# Substitutions in a minibinder against a Streptomyces cyclase

The target is a cyclase from Streptomyces.

Target sequence: MTRFELETRIAAPVPLVFGLSLDVDAHTASMARSGERAVAGVTSGTMALGDTVTWRARHFGVVWRMTSRITAYDHPTHFVDEQTAGPFHHWWHAHHFTPDGHGGTLMRDEITFQAPLGPLGRLAERAALDRYMPHLMRERNAHLRAVAEREAGGAPGGGVGGG

Starting binder sequence: HPNESPAERRRRERIKRKLYAILDLVNFKKFILKVLLDLVEKRNGGSKAGKKIAKALRKGIRALQAIERALKKLIKKLD

Co-folded model of the target and the binder:
């Protein structure tokens, strides 16, 4: 069982960050370079309690699938997603959103997972996953932050007309 | 599959589902080895030990790719 936490400061209001975190379209757009996309369940729009989504991920040229379900939901401060089908023995991800005191959001992620690994290879392979999964989540969070801050900071289509 | 009984069809489909499950595990293992290879090359790729480990990982990845291809051929024969 592996556990890690991430903390991300986002210059955007809590309800906006919370909503983007559950927006399947925003996640798909943020991961377009990796080829990750929703292929079953809620494939567009916003997820709610009890909803599922099946993600098709491509990493290092290898495709695998994972189905997640929203198992706890407390708008706009907290939700949990858990694997219901996929390659892990266990995947649990709690999301927390609190005001930072300056109009922004402190987003905290708690992740617990267990991969189905063989005996002796488990140490090296577990170490690889233990470094890769936080890296992947940090990249996801950086992208979410960029989208949220752009939306909060004013129109992305709001370039000054050359006039 | 002309002349296949309903019981024979159910067994063939059950075997095919088991092969897809094995294929998924092979692919996930291949992904893990590729992550490990990336880490070794970033951290130890210039060392003699790192090069030996990377070579072994590439051999393991190629073996898993061969198993993947064999499983896909077997699944296709059951179609």
């Amino acid at each position: 069982m592996t556990r890690f936490e991430l903390e991300t400061r986002i210059a955007a209001p809590v309800p906006l960050v919370f909503g983007l975190s559950l927006d399947v379209d925003a996640h798909t757009a943020s991961m377009a370079r990796s080829g990750e996309r929703a292929v079953a369940g809620v494939t567009s729009g916003t997820m709610a309690l009890g909803d599922t989504v099946t993600w098709r991920a491509r990493h290092f040229g290898v495709v695998w699938r994972m189905t997640s379900r929203i198992t706890a939901y407390d708008h706009p401060t907290h939700f949990v997603d858990e694997q219901t089908a996929g390659p892990f023995h266990h995947w649990w991800h709690a999301h927390h959103f609190t005001p930072d005191g300056h109009g922004g959001t402190l987003m905290r992620d708690e992740i617990t997972f267990q991969a189905p690994l063989g005996p002796l290879g488990r140490l090296a392979e577990r170490a690889a996953l233990d470094r890769y999964m936080p890296h992947l989540m940090r990249e996801r969070n950086a992208h979410l932050r960029a989208v949220a801050e752009r939306e909060a900071g004013g129109a992305p289509g709001g370039g000054v007309g050359g006039g | 599959h002309p002349n296949e009984s309903p019981a024979e069809r159910r067994r063939r489909e059950r075997i095919k589902r088991k092969l897809y499950a094995i294929l998924d595990l092979v692919n996930f293992k291949k992904f893990i080895l590729k992550v490990l290879l990336d880490l070794v090359e970033k951290r130890n790729g210039g060392s003699k030990a790192g090069k030996k480990i990377a070579k072994a990982l590439r051999k393991g990845i190629r073996a898993l790719q061969a198993i993947e291809r064999a499983l896909k051929k077997l699944i296709k024969k059951l179609d």

All structures here are computer models, and each effect on binding is predicted from them rather than measured.

## Aspartate 24 to alanine, asparagine 27 to glutamate

The starting design is the initial baseline, and its placement on the target is too uncertain to assign contacts to binder Asp24 or Asn27. Moving a negative charge along the first helix in this way is predicted to be harmful. The variant's placement is also uncertain, leaving the cause unknown.

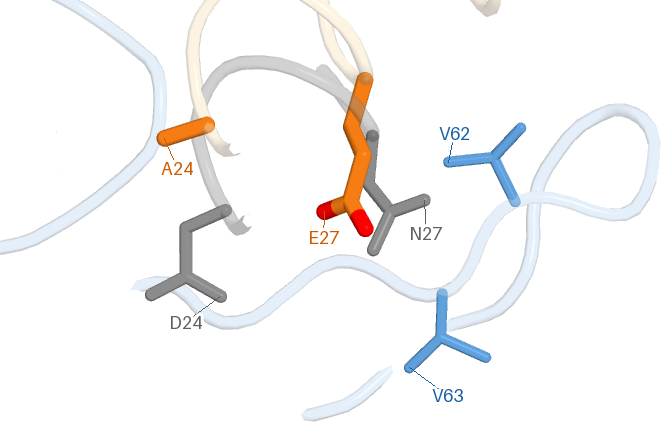
Aspartate 24 to alanine and asparagine 27 to glutamate, with old side chains gray, new ones orange, and target Val62 and Val63 blue. Each close-up shows one of several predicted models, with close polar atoms joined by dashes; some don't hold up in repeat predictions, and the text doesn't count them.

## Lysine 34 to arginine, valine 35 to lysine

Binder Lys34 and Val35, also in the first helix, have no established partners. Their replacement is predicted to destabilize the complex. No dependable contacts emerge, though a charged lysine may be a poor substitute for nonpolar valine.

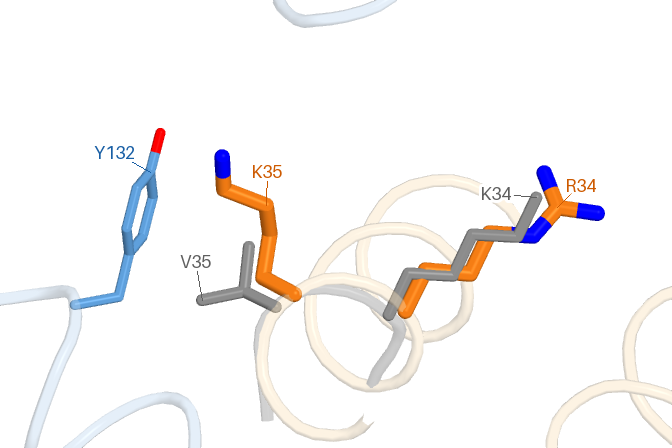
Lysine 34 to arginine and valine 35 to lysine, with target Tyr132 and the old binder superimposed on the new pose.

## Lysine 34 to methionine, leucine 39 to isoleucine

This variant removes the charge of binder Lys34 and reshapes Leu39, neither of which has known contacts. The predicted effect is negative. Without a reliable placement, neither substitution can be singled out.

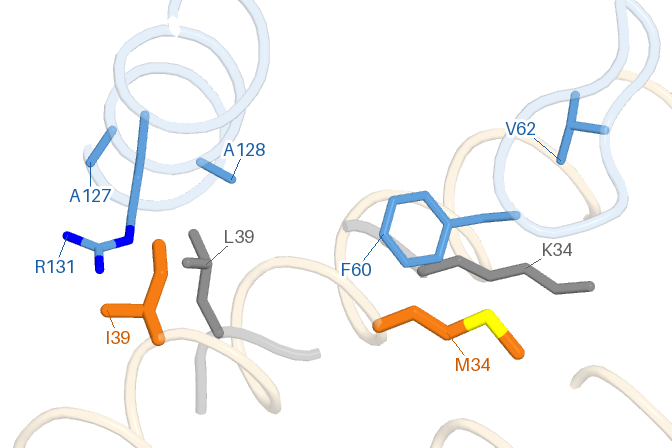
Lysine 34 to methionine and leucine 39 to isoleucine, with target Phe60, Val62, Ala127 and Ala128.

## Lysine 34 to arginine, arginine 43 to methionine

Binder position 34 stays positive while 43 turns nonpolar, and the original contacts of both are unresolved. Together the substitutions are predicted to be harmful. The model is too uncertain to say why.

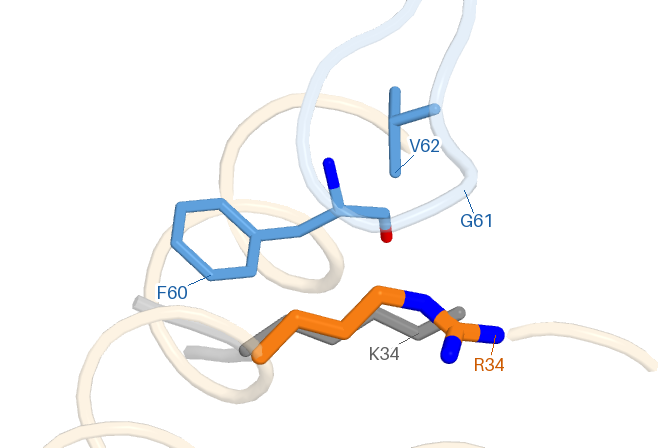
Lysine 34 to arginine, with target Phe60, Gly61 and Val62.

## Phenylalanine 28 to tyrosine, phenylalanine 31 to methionine

Of two binder rings with undetermined partners, one gains a hydroxyl and the other becomes a flexible chain. The pair is predicted to destabilize the complex. Losing a rigid ring could cost packing, but there are no trustworthy contacts to confirm it.

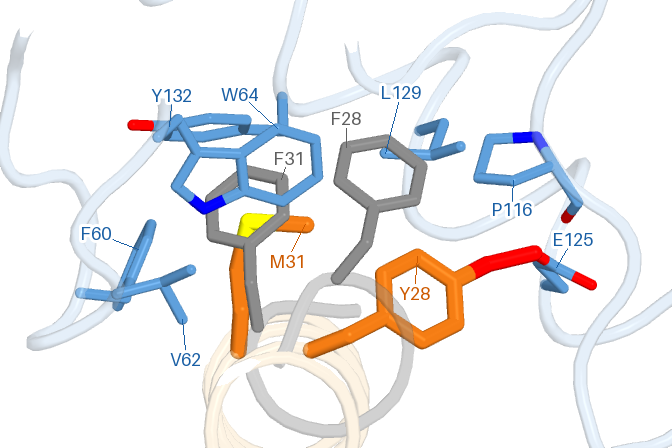
Phenylalanine 28 to tyrosine and phenylalanine 31 to methionine, with target Phe60, Trp64, Pro116 and Leu129.

## Lysine 29 to valine, lysine 30 to tyrosine

Two adjacent binder lysines, whose contacts are unknown, give way to uncharged residues. This is predicted to be harmless but brings no gain, so the baseline stays. The variant still has no well-defined position on the target.

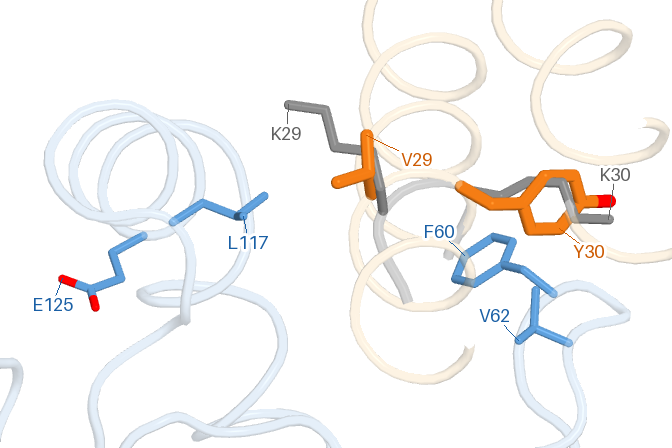
Lysine 29 to valine and lysine 30 to tyrosine, with target Phe60, Val62, Leu117 and Glu125.

## Phenylalanine 31 to isoleucine, lysine 34 to valine

Smaller, branched side chains replace binder Phe31 and Lys34, which lack assigned partners. Here the predicted effect is negative. The new contacts are unclear, but both replacements branch next to the backbone, which may weaken the helix.

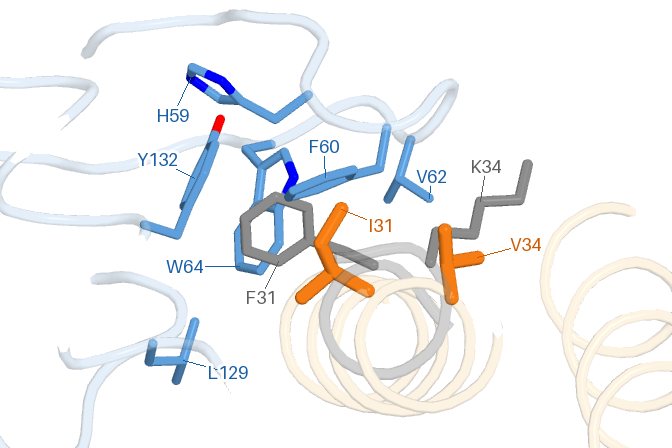
Phenylalanine 31 to isoleucine and lysine 34 to valine, with target His59, Phe60, Val62 and Trp64.

## Phenylalanine 28 to aspartate, lysine 29 to threonine

Binder Phe28 and Lys29, neither reliably placed, become short polar residues. The change is predicted to be harmful. Aspartate is costly to bury and neither newcomer favors a helix, though the uncertain model cannot test either explanation.

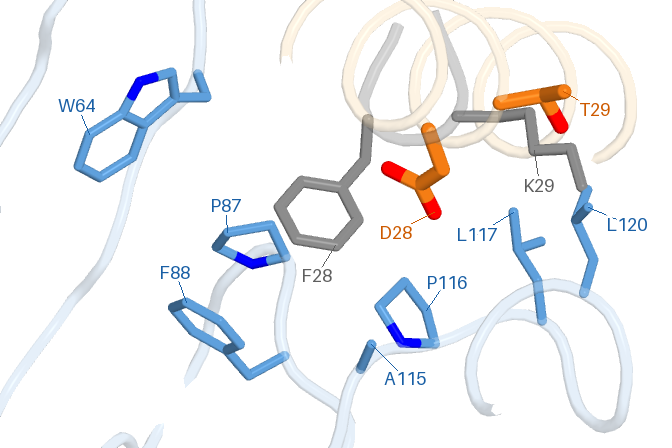
Phenylalanine 28 to aspartate and lysine 29 to threonine, with target Trp64, Pro87, Pro116 and Leu117.

## Lysine 34 to glutamate, valine 35 to tryptophan

This variant reverses the charge of binder Lys34 and greatly enlarges Val35, both without defined contacts. It is predicted to destabilize the complex. Placement remains doubtful, so charge, bulk or both could be responsible.

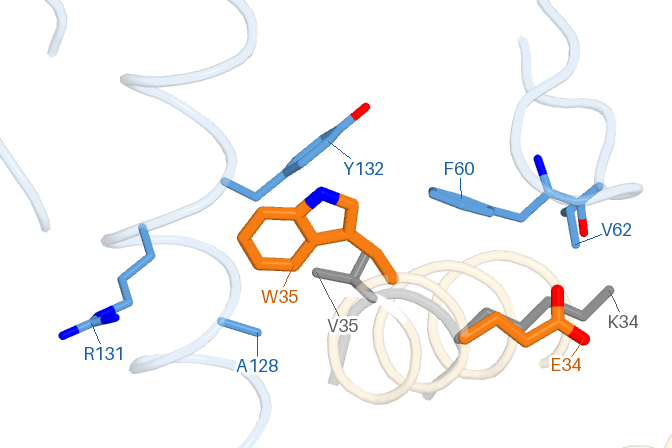
Lysine 34 to glutamate and valine 35 to tryptophan, with target Phe60, Val62, Arg131 and Tyr132.

## Leucine 39 to alanine, lysine 48 to serine

Binder Leu39 in the first helix and Lys48 in the second, neither with known partners, are both shortened. The predicted effect is neutral, and the starting design remains the baseline. Neither Ala39 nor Ser48 touches the target consistently, which may be why they add nothing.

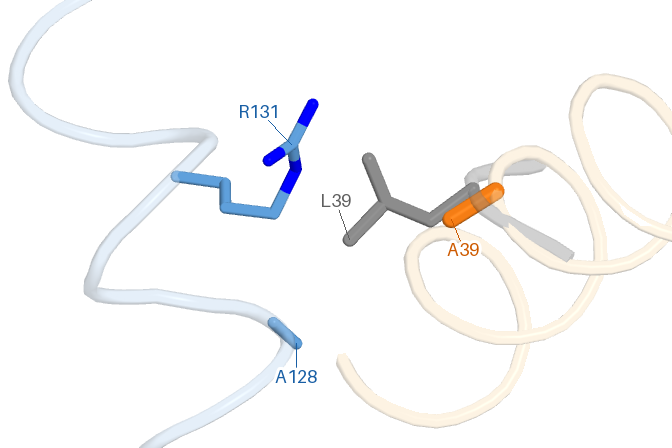
Leucine 39 to alanine, with target Ala128 and Arg131.

## Phenylalanine 28 to glycine, aspartate 38 to glutamate

Binder Phe28 loses its side chain and Asp38 grows by one carbon; the contacts of both were unresolved. The pair is predicted to stabilize the complex greatly, and this variant becomes the baseline.

The binder now has a defined placement. Gly28 just grazes target Pro87 and Pro116, while Glu38 rests against target Phe60. Removing the ring may let the helix settle closer to the prolines, which the earlier tyrosine and aspartate might also have prevented. Glutamate's longer stem may help it reach Phe60. Neither substitution is tested alone, so the credit belongs to the pair.

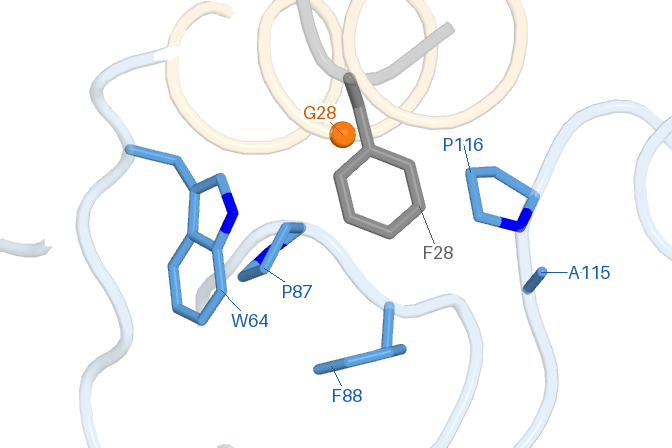
Phenylalanine 28 to glycine, with target Trp64, Pro87, Phe88, Ala115 and Pro116.

## Asparagine 27 to glutamate, lysine 30 to histidine

In the new baseline, binder Asn27 lies against target Trp64, and binder Lys30 against target Val62. Replacing both is predicted to be very harmful. The binder loses its defined placement, leaving no contacts to explain the decline or to implicate either substitution.

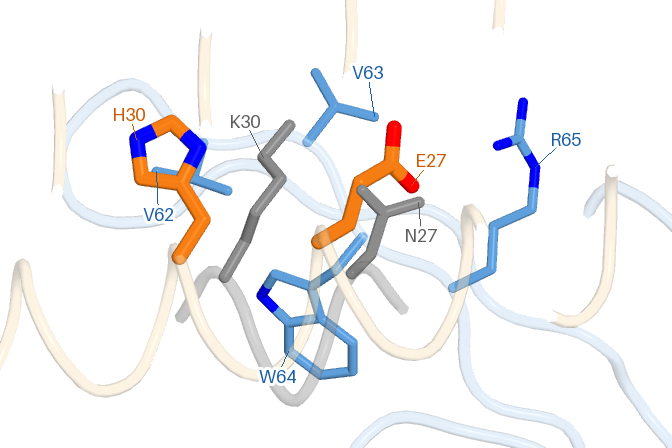
Asparagine 27 to glutamate and lysine 30 to histidine, with target Val62, Val63, Trp64 and Arg65.

## Arginine 10 to alanine, aspartate 24 to alanine

Binder Arg10 has no lasting target contact, whereas Asp24 meets target Arg65 and Gly86. With both trimmed to alanine, the predicted effect is strongly negative, and the placement becomes uncertain. Losing an acidic group beside the target's arginine is a plausible cause. Both variants containing Ala24 fare worse, although each carries a second substitution.

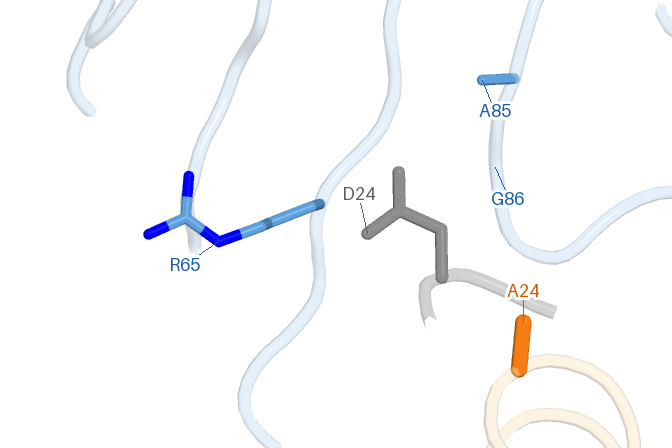
Aspartate 24 to alanine, with target Arg65, Ala85 and Gly86.

## Lysine 30 to histidine, leucine 39 to valine

Binder Lys30 contacts target Val62, and binder Leu39 contacts target Ala127. Exchanging them for histidine and valine is predicted to be helpful, so both join Gly28 and Glu38 in the baseline.

His30 and Val39 keep the same partners, and the differences appear elsewhere. Binder Lys34 gains a hydrogen bond to the backbone of target Phe60, binder Val35 gains packing against target Ala124, and binder Leu25 loses its packing with target Pro116. This suggests a small shift of the helix. His30 has now appeared in both a predicted loss and a predicted gain, so the accompanying substitution appears to matter.

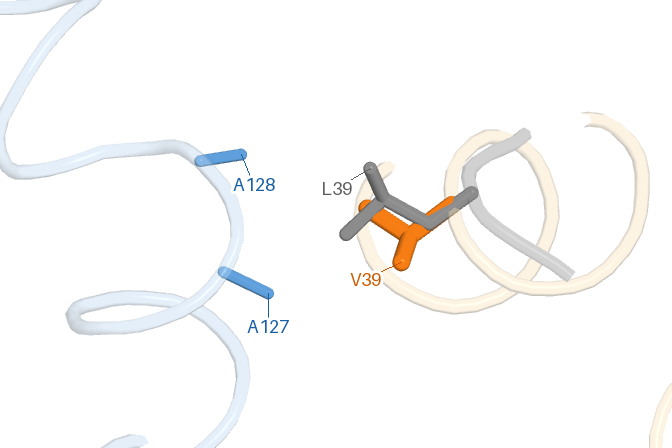
Leucine 39 to valine, with target Ala127 and Ala128.

## Leucine 25 to alanine, asparagine 27 to glutamate

Binder Leu25 only brushes target Gly86, while binder Asn27 sits against target Trp64. The two substitutions are predicted to be harmless, but offer no advantage and are not kept. Ala25 and Glu27 preserve those contacts, which may explain the tolerance. Glu27 with His30 was predicted to be very harmful earlier, and the contacts do not reveal why the pair is acceptable alongside Ala25 and Val39.

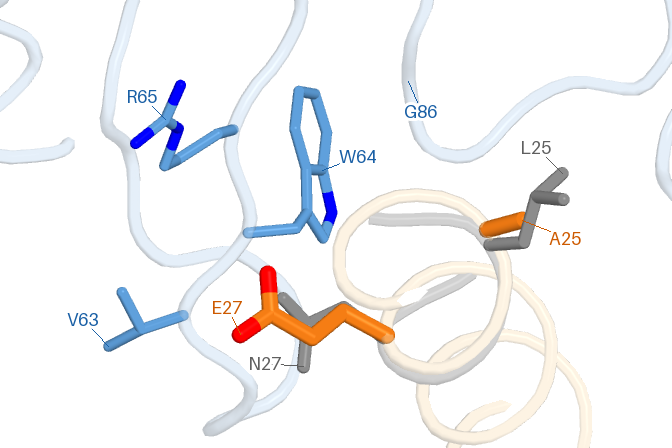
Leucine 25 to alanine and asparagine 27 to glutamate, with target Val63, Trp64, Arg65 and Gly86.

## Histidine 30 to tryptophan, valine 35 to leucine

Binder His30 leans on target Val62, and binder Val35 nestles among target Phe60, Ala124 and Leu129. Enlarging both is predicted to destabilize the complex severely, and the baseline stands.

Trp30 still meets target Val62, while Leu35 keeps target Phe60 and Leu129 but trades Ala124 for Tyr132. Binder Asn27 gains a hydrogen bond to the backbone of target Val63, yet binder Phe31 loses its packing against target Val62. The added bulk may displace a closely fitted helix, at a cost the new hydrogen bond does not repay.

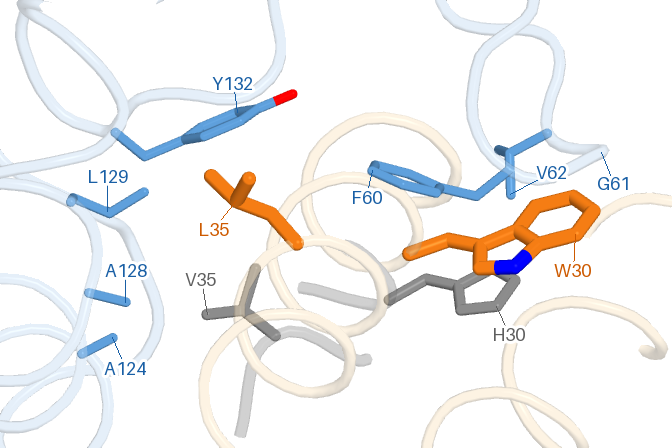
Histidine 30 to tryptophan and valine 35 to leucine, with target Phe60, Val62, Ala124, Leu129 and Tyr132.

## The resulting design

The best design carries phenylalanine 28 to glycine, lysine 30 to histidine, aspartate 38 to glutamate and leucine 39 to valine. Relative to the start, their combined predicted effect is strongly positive, and the modelled interface is well defined.

Final binder sequence: HPNESPAERRRRERIKRKLYAILDLVNGKHFILKVLLEVVEKRNGGSKAGKKIAKALRKGIRALQAIERALKKLIKKLD

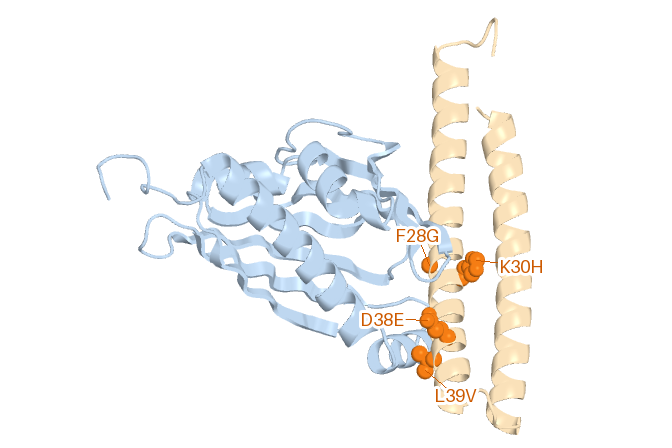
The whole final complex, with the target pale blue, the binder pale orange and side chains that differ from the start as orange spheres.

## What this target wants from a binder

The predictions favor one helix presenting a largely nonpolar face. At its center, the binder's aromatic Phe31 contacts target His59, Phe60, Val62, Trp64 and Leu129, with compact Val35 beside it. The binder's aliphatic Ile32, Leu33, Leu36 and Val39 cover the target's nonpolar loop and helix between Ala115 and Ala127. Glycine at 28 paired with glutamate at 38 is favored, as is histidine at 30 paired with valine at 39.

Polar binder residues border this face. Acidic Asp24 forms a salt bridge with target Arg65, against which binder Tyr20 also packs. The long, basic Lys34 and Arg43 form hydrogen bonds to the target backbone at Phe60 and Ala127, respectively.

Because the substitutions come in pairs, warnings about single positions are inferences. The predictions argue against removing the binder's acid at 24 or ring at 31, replacing Lys34, placing bulk or charge at 28 or 35, and enlarging 30 and 35 together.